# Nanobody variants against a DUF2383 domain-containing protein

The target is a DUF2383 domain-containing protein from the Bacteroidota/Chlorobiota group.

Target sequence: METNKTIDALNNLVEINNDRVEGYETALKETDAADLKTLFKNLIGTSQNNLNALSEEVLRLGGEPTASTRITGKFFRAWMDVKAALTGNDRHQILASCEFGEDKALEAYEEALKDSSKFSPEQVTMIREQQTRLRADHDRVRSLRDAAA

Starting nanobody, numbered sequentially along the chain: EVQVVESGGGLVQPGGSLRLSCAASGFTFPFRRVHVAWYRQAPGNQHERVAIITVNNLAFYRDSVKGRFTISRDNAKNTGYLQMNSLKSEDTAVYYCATLLPLTKRSSDATKYWGQGTQVTVSS

The two are predicted to dock like this:
Amino acid sequence: METNKTIDALNNLVEINNDRVEGYETALKETDAADLKTLFKNLIGTSQNNLNALSEEVLRLGGEPTASTRITGKFFRAWMDVKAALTGNDRHQILASCEFGEDKALEAYEEALKDSSKFSPEQVTMIREQQTRLRADHDRVRSLRDAAA
Amino acid sequence: EVQVVESGGGLVQPGGSLRLSCAASGFTFPFRRVHVAWYRQAPGNQHERVAIITVNNLAFYRDSVKGRFTISRDNAKNTGYLQMNSLKSEDTAVYYCATLLPLTKRSSDATKYWGQGTQVTVSS
Repeated sequence: METNKTIDALNNLVEINNDRVEGYETALKETDAADLKTLFKNLIGTSQNNLNALSEEVLRLGGEPTASTRITGKFFRAWMDVKAALTGNDRHQILASCEFGEDKALEAYEEALKDSSKFSPEQVTMIREQQTRLRADHDRVRSLRDAAA
Repeated sequence: EVQVVESGGGLVQPGGSLRLSCAASGFTFPFRRVHVAWYRQAPGNQHERVAIITVNNLAFYRDSVKGRFTISRDNAKNTGYLQMNSLKSEDTAVYYCATLLPLTKRSSDATKYWGQGTQVTVSS
């Protein structure tokens, strides 16, 4: 088994969750809307749980969890859009921009699972469970966006 | 130059407590971008990692110390800490702080900076 390839693949998912935490922590500070603050805290919580499981597995394999957030340009662009919408105090646009970023996180998890040969069955199960929770987060953001005028 | 300096070791009775400090300086990157880890080595043994606190402030522990040791960090002071409670004779070792700069996603690529170590002796 190529342990370094497994660590790299897990660290791609660590990086995605690092991006989510950093992005939503910034958004949390930039909104006055109480329900958006609650939403962002919940989204951060999902990624913190994901990071806990992913980081533990990376450490078990003898790797180090990545601190990187700079490699993925697609999350950077999504967060620029969220920040612009927050500046304009446009609730629908804020939520639409968040939903777009959530789509990109789900795509990254699906891409990781396409090459499941890098993972043990237990690691695949962990990643699928995280994907399921991220899908629930995405659907919640979409529902709130659709309810906004 | 990167420097890592441990302090707070000493002699303590079983059941006692010690708080180790890890002062770091000389980084070209902010301290918040490194993982802080504590390792220990008893005579005749290899180094073992007892705790690590990640850049995301997530703490992970060796099973033998879980519940008794707490790792923490103060990024404003460039300092890491290891609170050691309910100490046992098997905790006797030289304790080393390591700062780990994870520049890449590969396990062998993180740059590690080590301190000189601080002796912890648990004896009755």

Every structure here, and every verdict on whether a mutation helps, harms or leaves binding alone, is computed rather than measured.

## F60T and S107Q

What happens when the binder takes F60T in CDR2 and S107Q in CDR3? The variant badly underperforms the start in silico, so the start remains the template, the best design so far.

F60 lay against the target's helical N52, S55, E56 and L59, and S107 against its G63. Now no reliable binding arrangement emerges. Losing the broad aromatic ring may matter, but either mutation could be responsible.

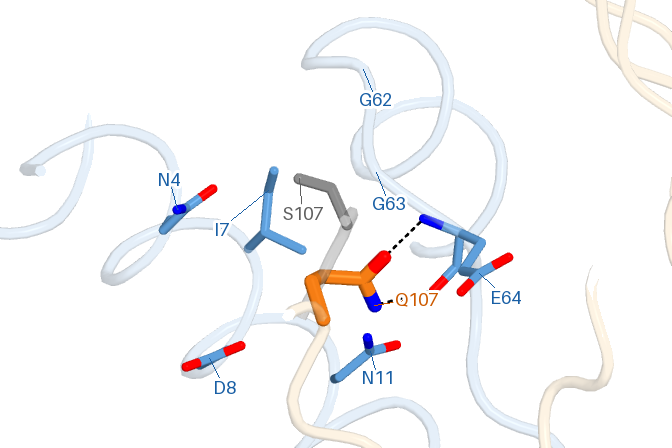
S107Q near target I7, D8, G63 and E64, with the old side chain gray, the new one orange and target residues blue. Dashes in these pictures mark polar contacts in a single prediction; the text goes by what most predictions agree on, which may be fewer bonds.

## R106F

How does CDR3 respond to R106F? In silico, it underperforms by a wide margin. The arginine formed a salt bridge with target D8, and with phenylalanine the binder cannot be placed with confidence. A nonpolar ring is probably a poor neighbor for that carboxylate.

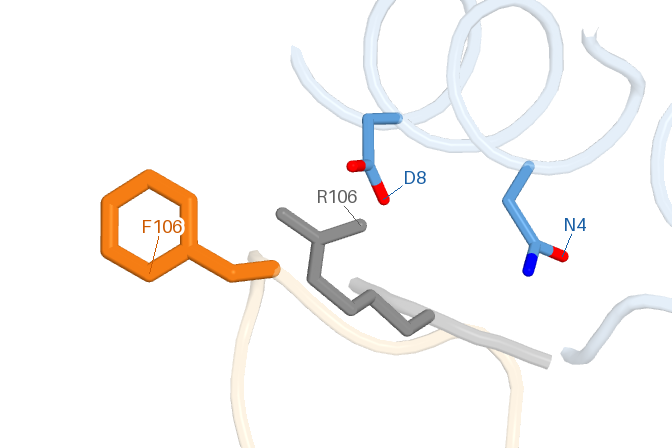
R106F, laid onto the earlier design's pose, beside target N4 and D8.

## P102A

What about P102A, also in CDR3? This variant outperforms the template in silico and replaces it.

Proline only grazed target P65 and A67, whereas the alanine backbone hydrogen-bonds to target T66 and the backbone of A67. Removing the proline ring frees an amide NH and relaxes the chain, which plausibly lets CDR3 pair with this target loop.

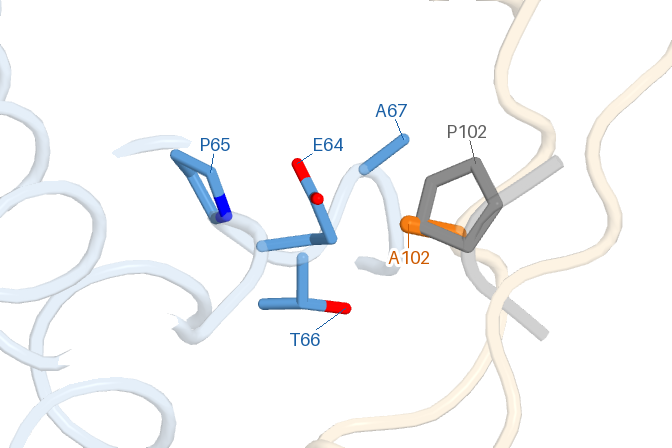
P102A alongside target E64, P65, T66 and A67.

## H35V

Does H35V in CDR1 help or hurt? It underperforms severely in silico. Histidine hydrogen-bonded to the backbone of target P65, something a valine side chain cannot do. That loss may be why the modelled complex becomes uncertain.

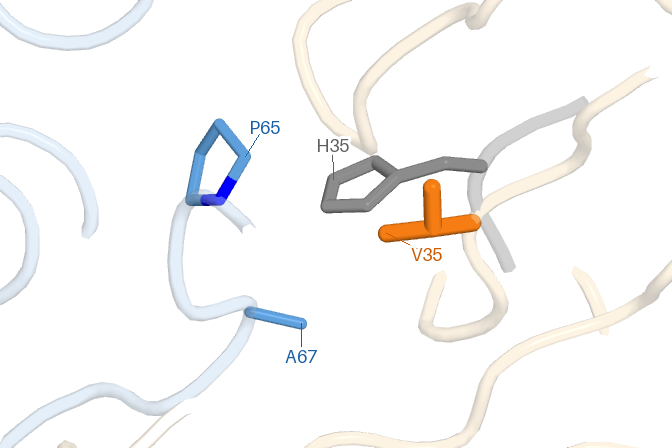
H35V near target P65 and A67.

## K105G and R106S

How do K105G and R106S fare together in CDR3? The pair underperforms in silico.

K105 made a hydrogen bond to target N12 and a salt bridge to E15, though it sat near the target's like-charged R70. Glycine merely brushes target N11 and T66, while S106 gains a hydrogen bond to target D8. The lost lysine contacts may outweigh that gain, but the two effects cannot be separated.

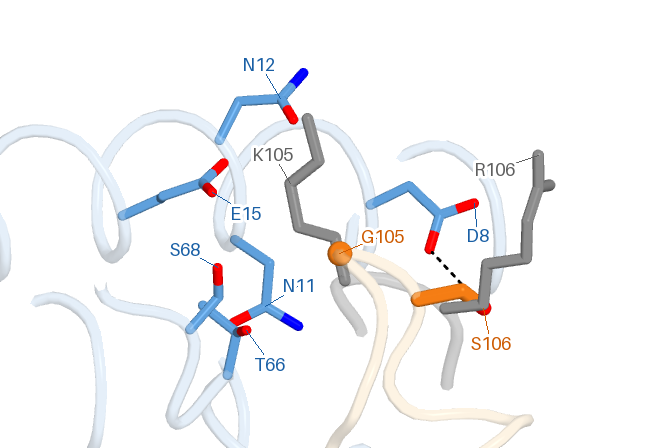
K105G and R106S with target D8, N11, N12, E15 and T66.

## F60H

What does F60H do in CDR2? The variant underperforms the template in silico.

Phenylalanine covered target S55, E56 and L59, while histidine meets L59 and R60. Binder V55, N56 and L58 lose their packing, although framework R49 gains hydrogen bonds to the target backbone. The smaller, more polar ring seems to shift how CDR2 sits on the helix.

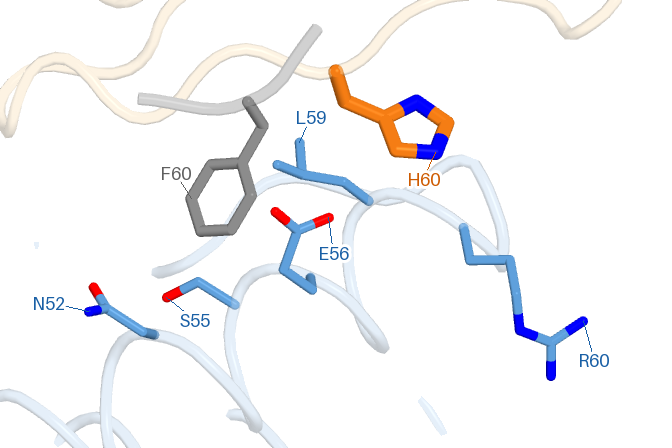
F60H among target N52, S55, E56, L59 and R60.

## N56V

And N56V, in the same loop? It underperforms heavily in silico. Asparagine rested against target L51, and the valine variant yields no trustworthy pose. Valine branches close to the backbone and may distort the loop, but the contacts alone do not explain so large a drop.

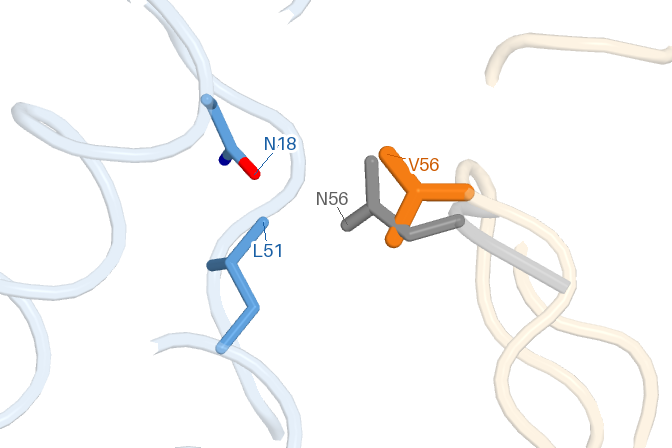
N56V near target N18 and L51.

## N57G and A110V

What comes of combining N57G in CDR2 with A110V in CDR3? The variant outperforms in silico, and both mutations enter the template.

Position 57 has no lasting target contact with either residue, and position 110 lies against target E64 with both. Valine may fit more snugly there, or glycine may ease a turn in CDR2. Neither can be credited alone.

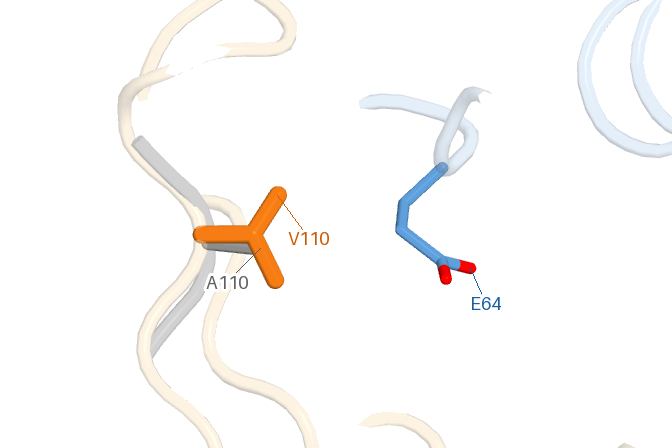
A110V beside target E64.

## N56L

How does N56L compare in CDR2? In silico, it underperforms the template. Asparagine lightly touched target N18 and L51, whereas leucine settles against V21. With valine also falling short, this position appears to prefer a small polar side chain to a hydrophobic one.

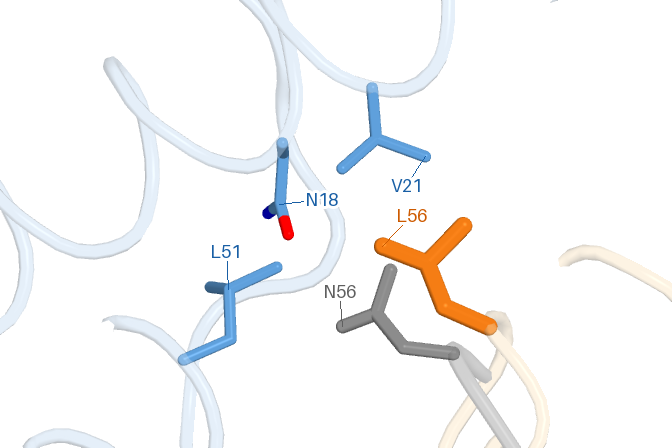
N56L with target N18, V21 and L51.

## S107D

What is the effect of S107D in CDR3? The variant underperforms sharply in silico.

Contact with target I7 survives, but the backbone hydrogen bond to target D8 disappears, and a salt bridge gained between binder K105 and target E15 does not compensate. The new negative charge may be repelled by the target's nearby D8 and E64.

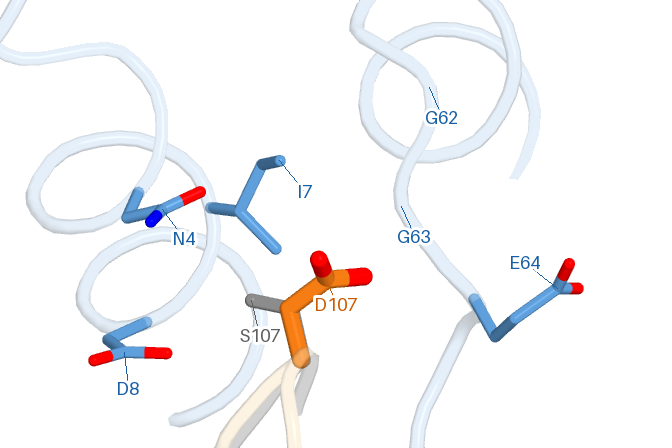
S107D near target I7, D8, G63 and E64.

## A102L and R106A

Where do A102L and R106A, both in CDR3, leave the design? It underperforms greatly in silico.

L102 keeps the backbone bond to target A67 and adds contacts with E64 and T66, and A106 skims target D8 as arginine did. However, binder K105 loses its backbone bond to target N11, and binder S107 leaves target I7. The loop may be displaced by either mutation or by both.

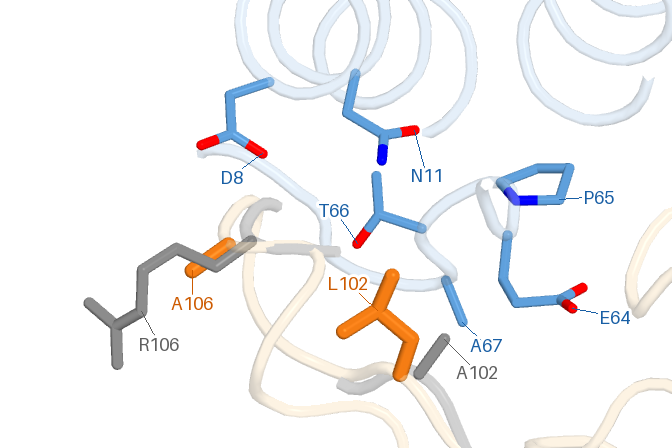
A102L and R106A with target D8, N11 and E64 through A67.

## A102P

What if A102P returns proline to CDR3? This variant underperforms by a long way in silico. The backbone pairing with target A67 gives way to faint contact with P65 and A67, although binder K105 gains a salt bridge to target E15. This supports the idea that position 102 needs a free backbone NH.

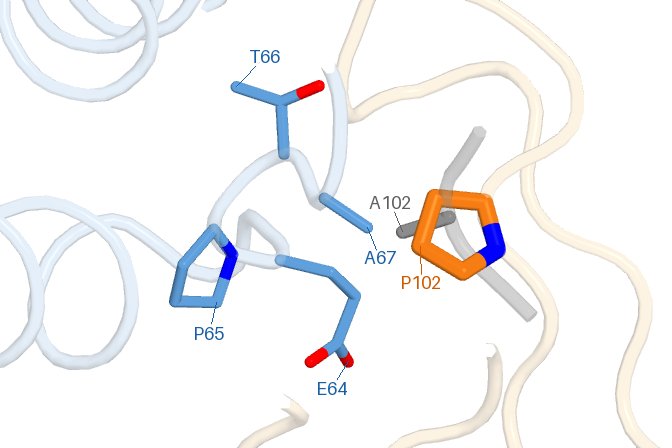
A102P beside target E64, P65, T66 and A67.

## K112Y

How does K112Y fare at the end of CDR3? It outperforms in silico and becomes the template.

Lysine scarcely reached target E64, whereas tyrosine hydrogen-bonds to it. Binder S107 also trades target I7 and D8 for G63 and E64, bonding to the E64 backbone. A hydroxyl on a rigid ring may serve this glutamate better than a charge on a flexible chain.

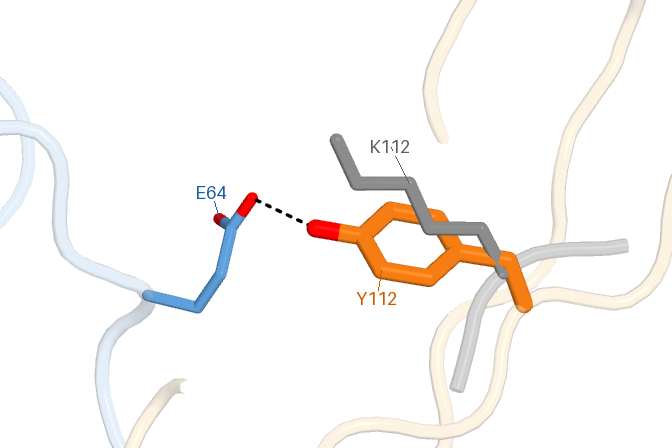
K112Y next to target E64.

## I52N

What follows from I52N in CDR2? The variant underperforms drastically in silico. Isoleucine made a hydrophobic contact with target L59, and with asparagine no dependable complex is predicted. A polar amide likely pays for shedding water against a leucine side chain that offers no hydrogen bond in return.

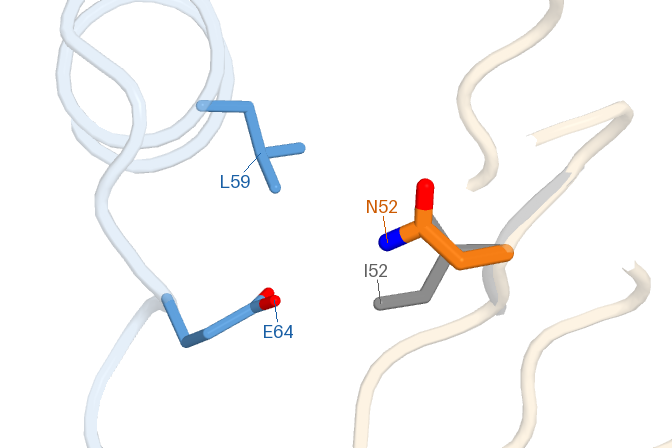
I52N, laid onto the earlier design's pose, near target L59 and E64.

## Y112V

How does the binder take Y112V in CDR3? In silico, it underperforms by a large margin. Valine has no steady hold on the target, so the hydrogen bond to E64 is gone, and binder S107 returns to target I7 and D8. Tyrosine's reach and hydroxyl appear to help organize this part of the loop.

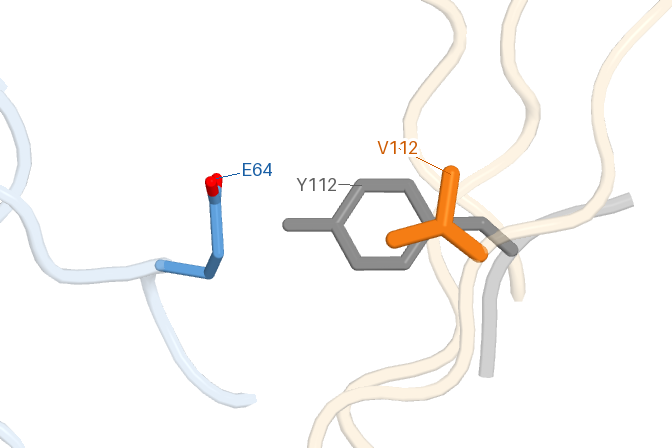
Y112V beside target E64.

## L103F and Y112N

What about L103F with Y112N, both in CDR3? Together they underperform severely in silico.

L103 had only glancing contact with target T66 and S68, while Y112 bonded to target E64. The variant's placement is too uncertain to read contacts from. Asparagine may be too short to replace tyrosine, and the bulkier F103 could also contribute.

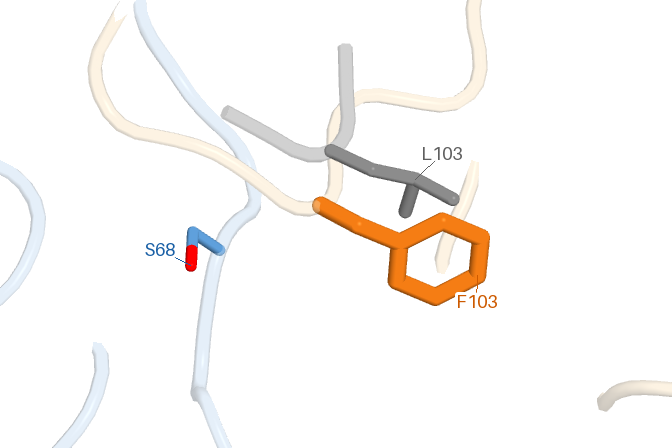
L103F near target S68.

## L58F

What does L58F bring to CDR2? It performs about level with the template in silico and is not carried forward. Leucine lies against target L51 and N52, and phenylalanine keeps both while reaching Q48. The site seems to have room for the ring without rewarding the extra contact.

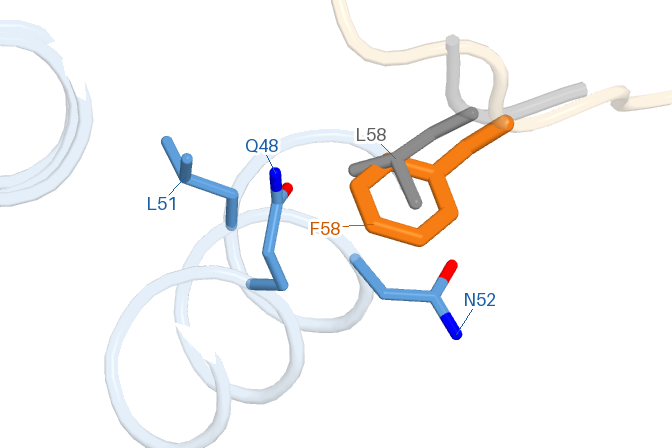
L58F with target Q48, L51 and N52.

## A102L

How does A102L do on its own in CDR3? It underperforms in silico, so alanine stays.

Leucine preserves the backbone bonds to target T66 and A67 and adds packing against E64 and T66, but binder S107 no longer packs against E64. The larger side chain may crowd the loop, though the contacts do not settle the cause.

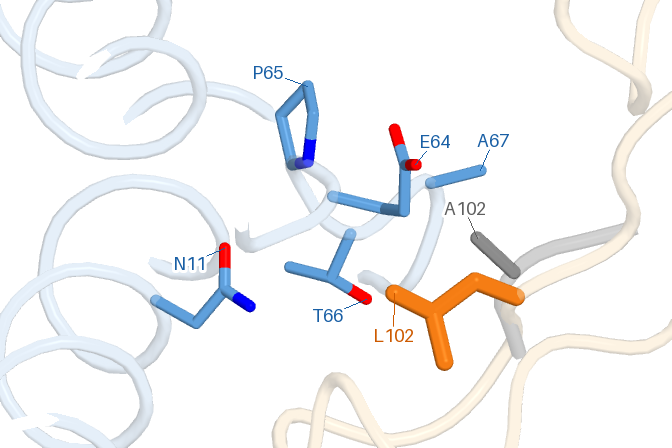
A102L among target N11, E64, P65, T66 and A67.

## The design with N57G, P102A, A110V and K112Y

The best design overall carries these four mutations and far outperforms the start in silico, with a confidently predicted interface.

Final sequence: EVQVVESGGGLVQPGGSLRLSCAASGFTFPFRRVHVAWYRQAPGNQHERVAIITVNGLAFYRDSVKGRFTISRDNAKNTGYLQMNSLKSEDTAVYYCATLLALTKRSSDVTYYWGQGTQVTVSS

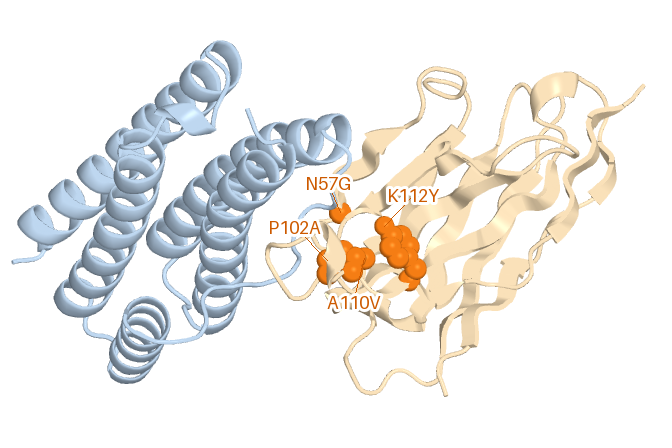
The whole final complex, with the target pale blue, the binder pale orange and side chains that differ from the start as orange spheres.

## What this target wants from a binder

The predictions favor a binder that hydrogen-bonds along the target loop from G63 to S68. On the binder, that means histidine at 35 to meet the backbone of target P65, and a small residue with a free NH, alanine, at 102 to pair with target T66 and A67. Target E64 is surrounded by a salt bridge from binder R49, hydrogen bonds from Y112 and S107, and packing from L100 and V110.

Against the target helix from L51 to L59, the predictions favor hydrophobic side chains in CDR2: isoleucine at 52, phenylalanine at 60, and either leucine or phenylalanine at 58. Binder position 56 does best as asparagine, which hydrogen-bonds to target N18 in the final model. Keeping K105 and R106 is also favored, although the lysine is never changed alone.

The models argue against proline or leucine at 102, polar replacements at 52 or 60, hydrophobic ones at 56, valine at 35 or 112, phenylalanine at 106 and a negative charge at 107. Added contacts alone do not ensure better predicted binding, so judge each mutation by what happens to its neighbors too.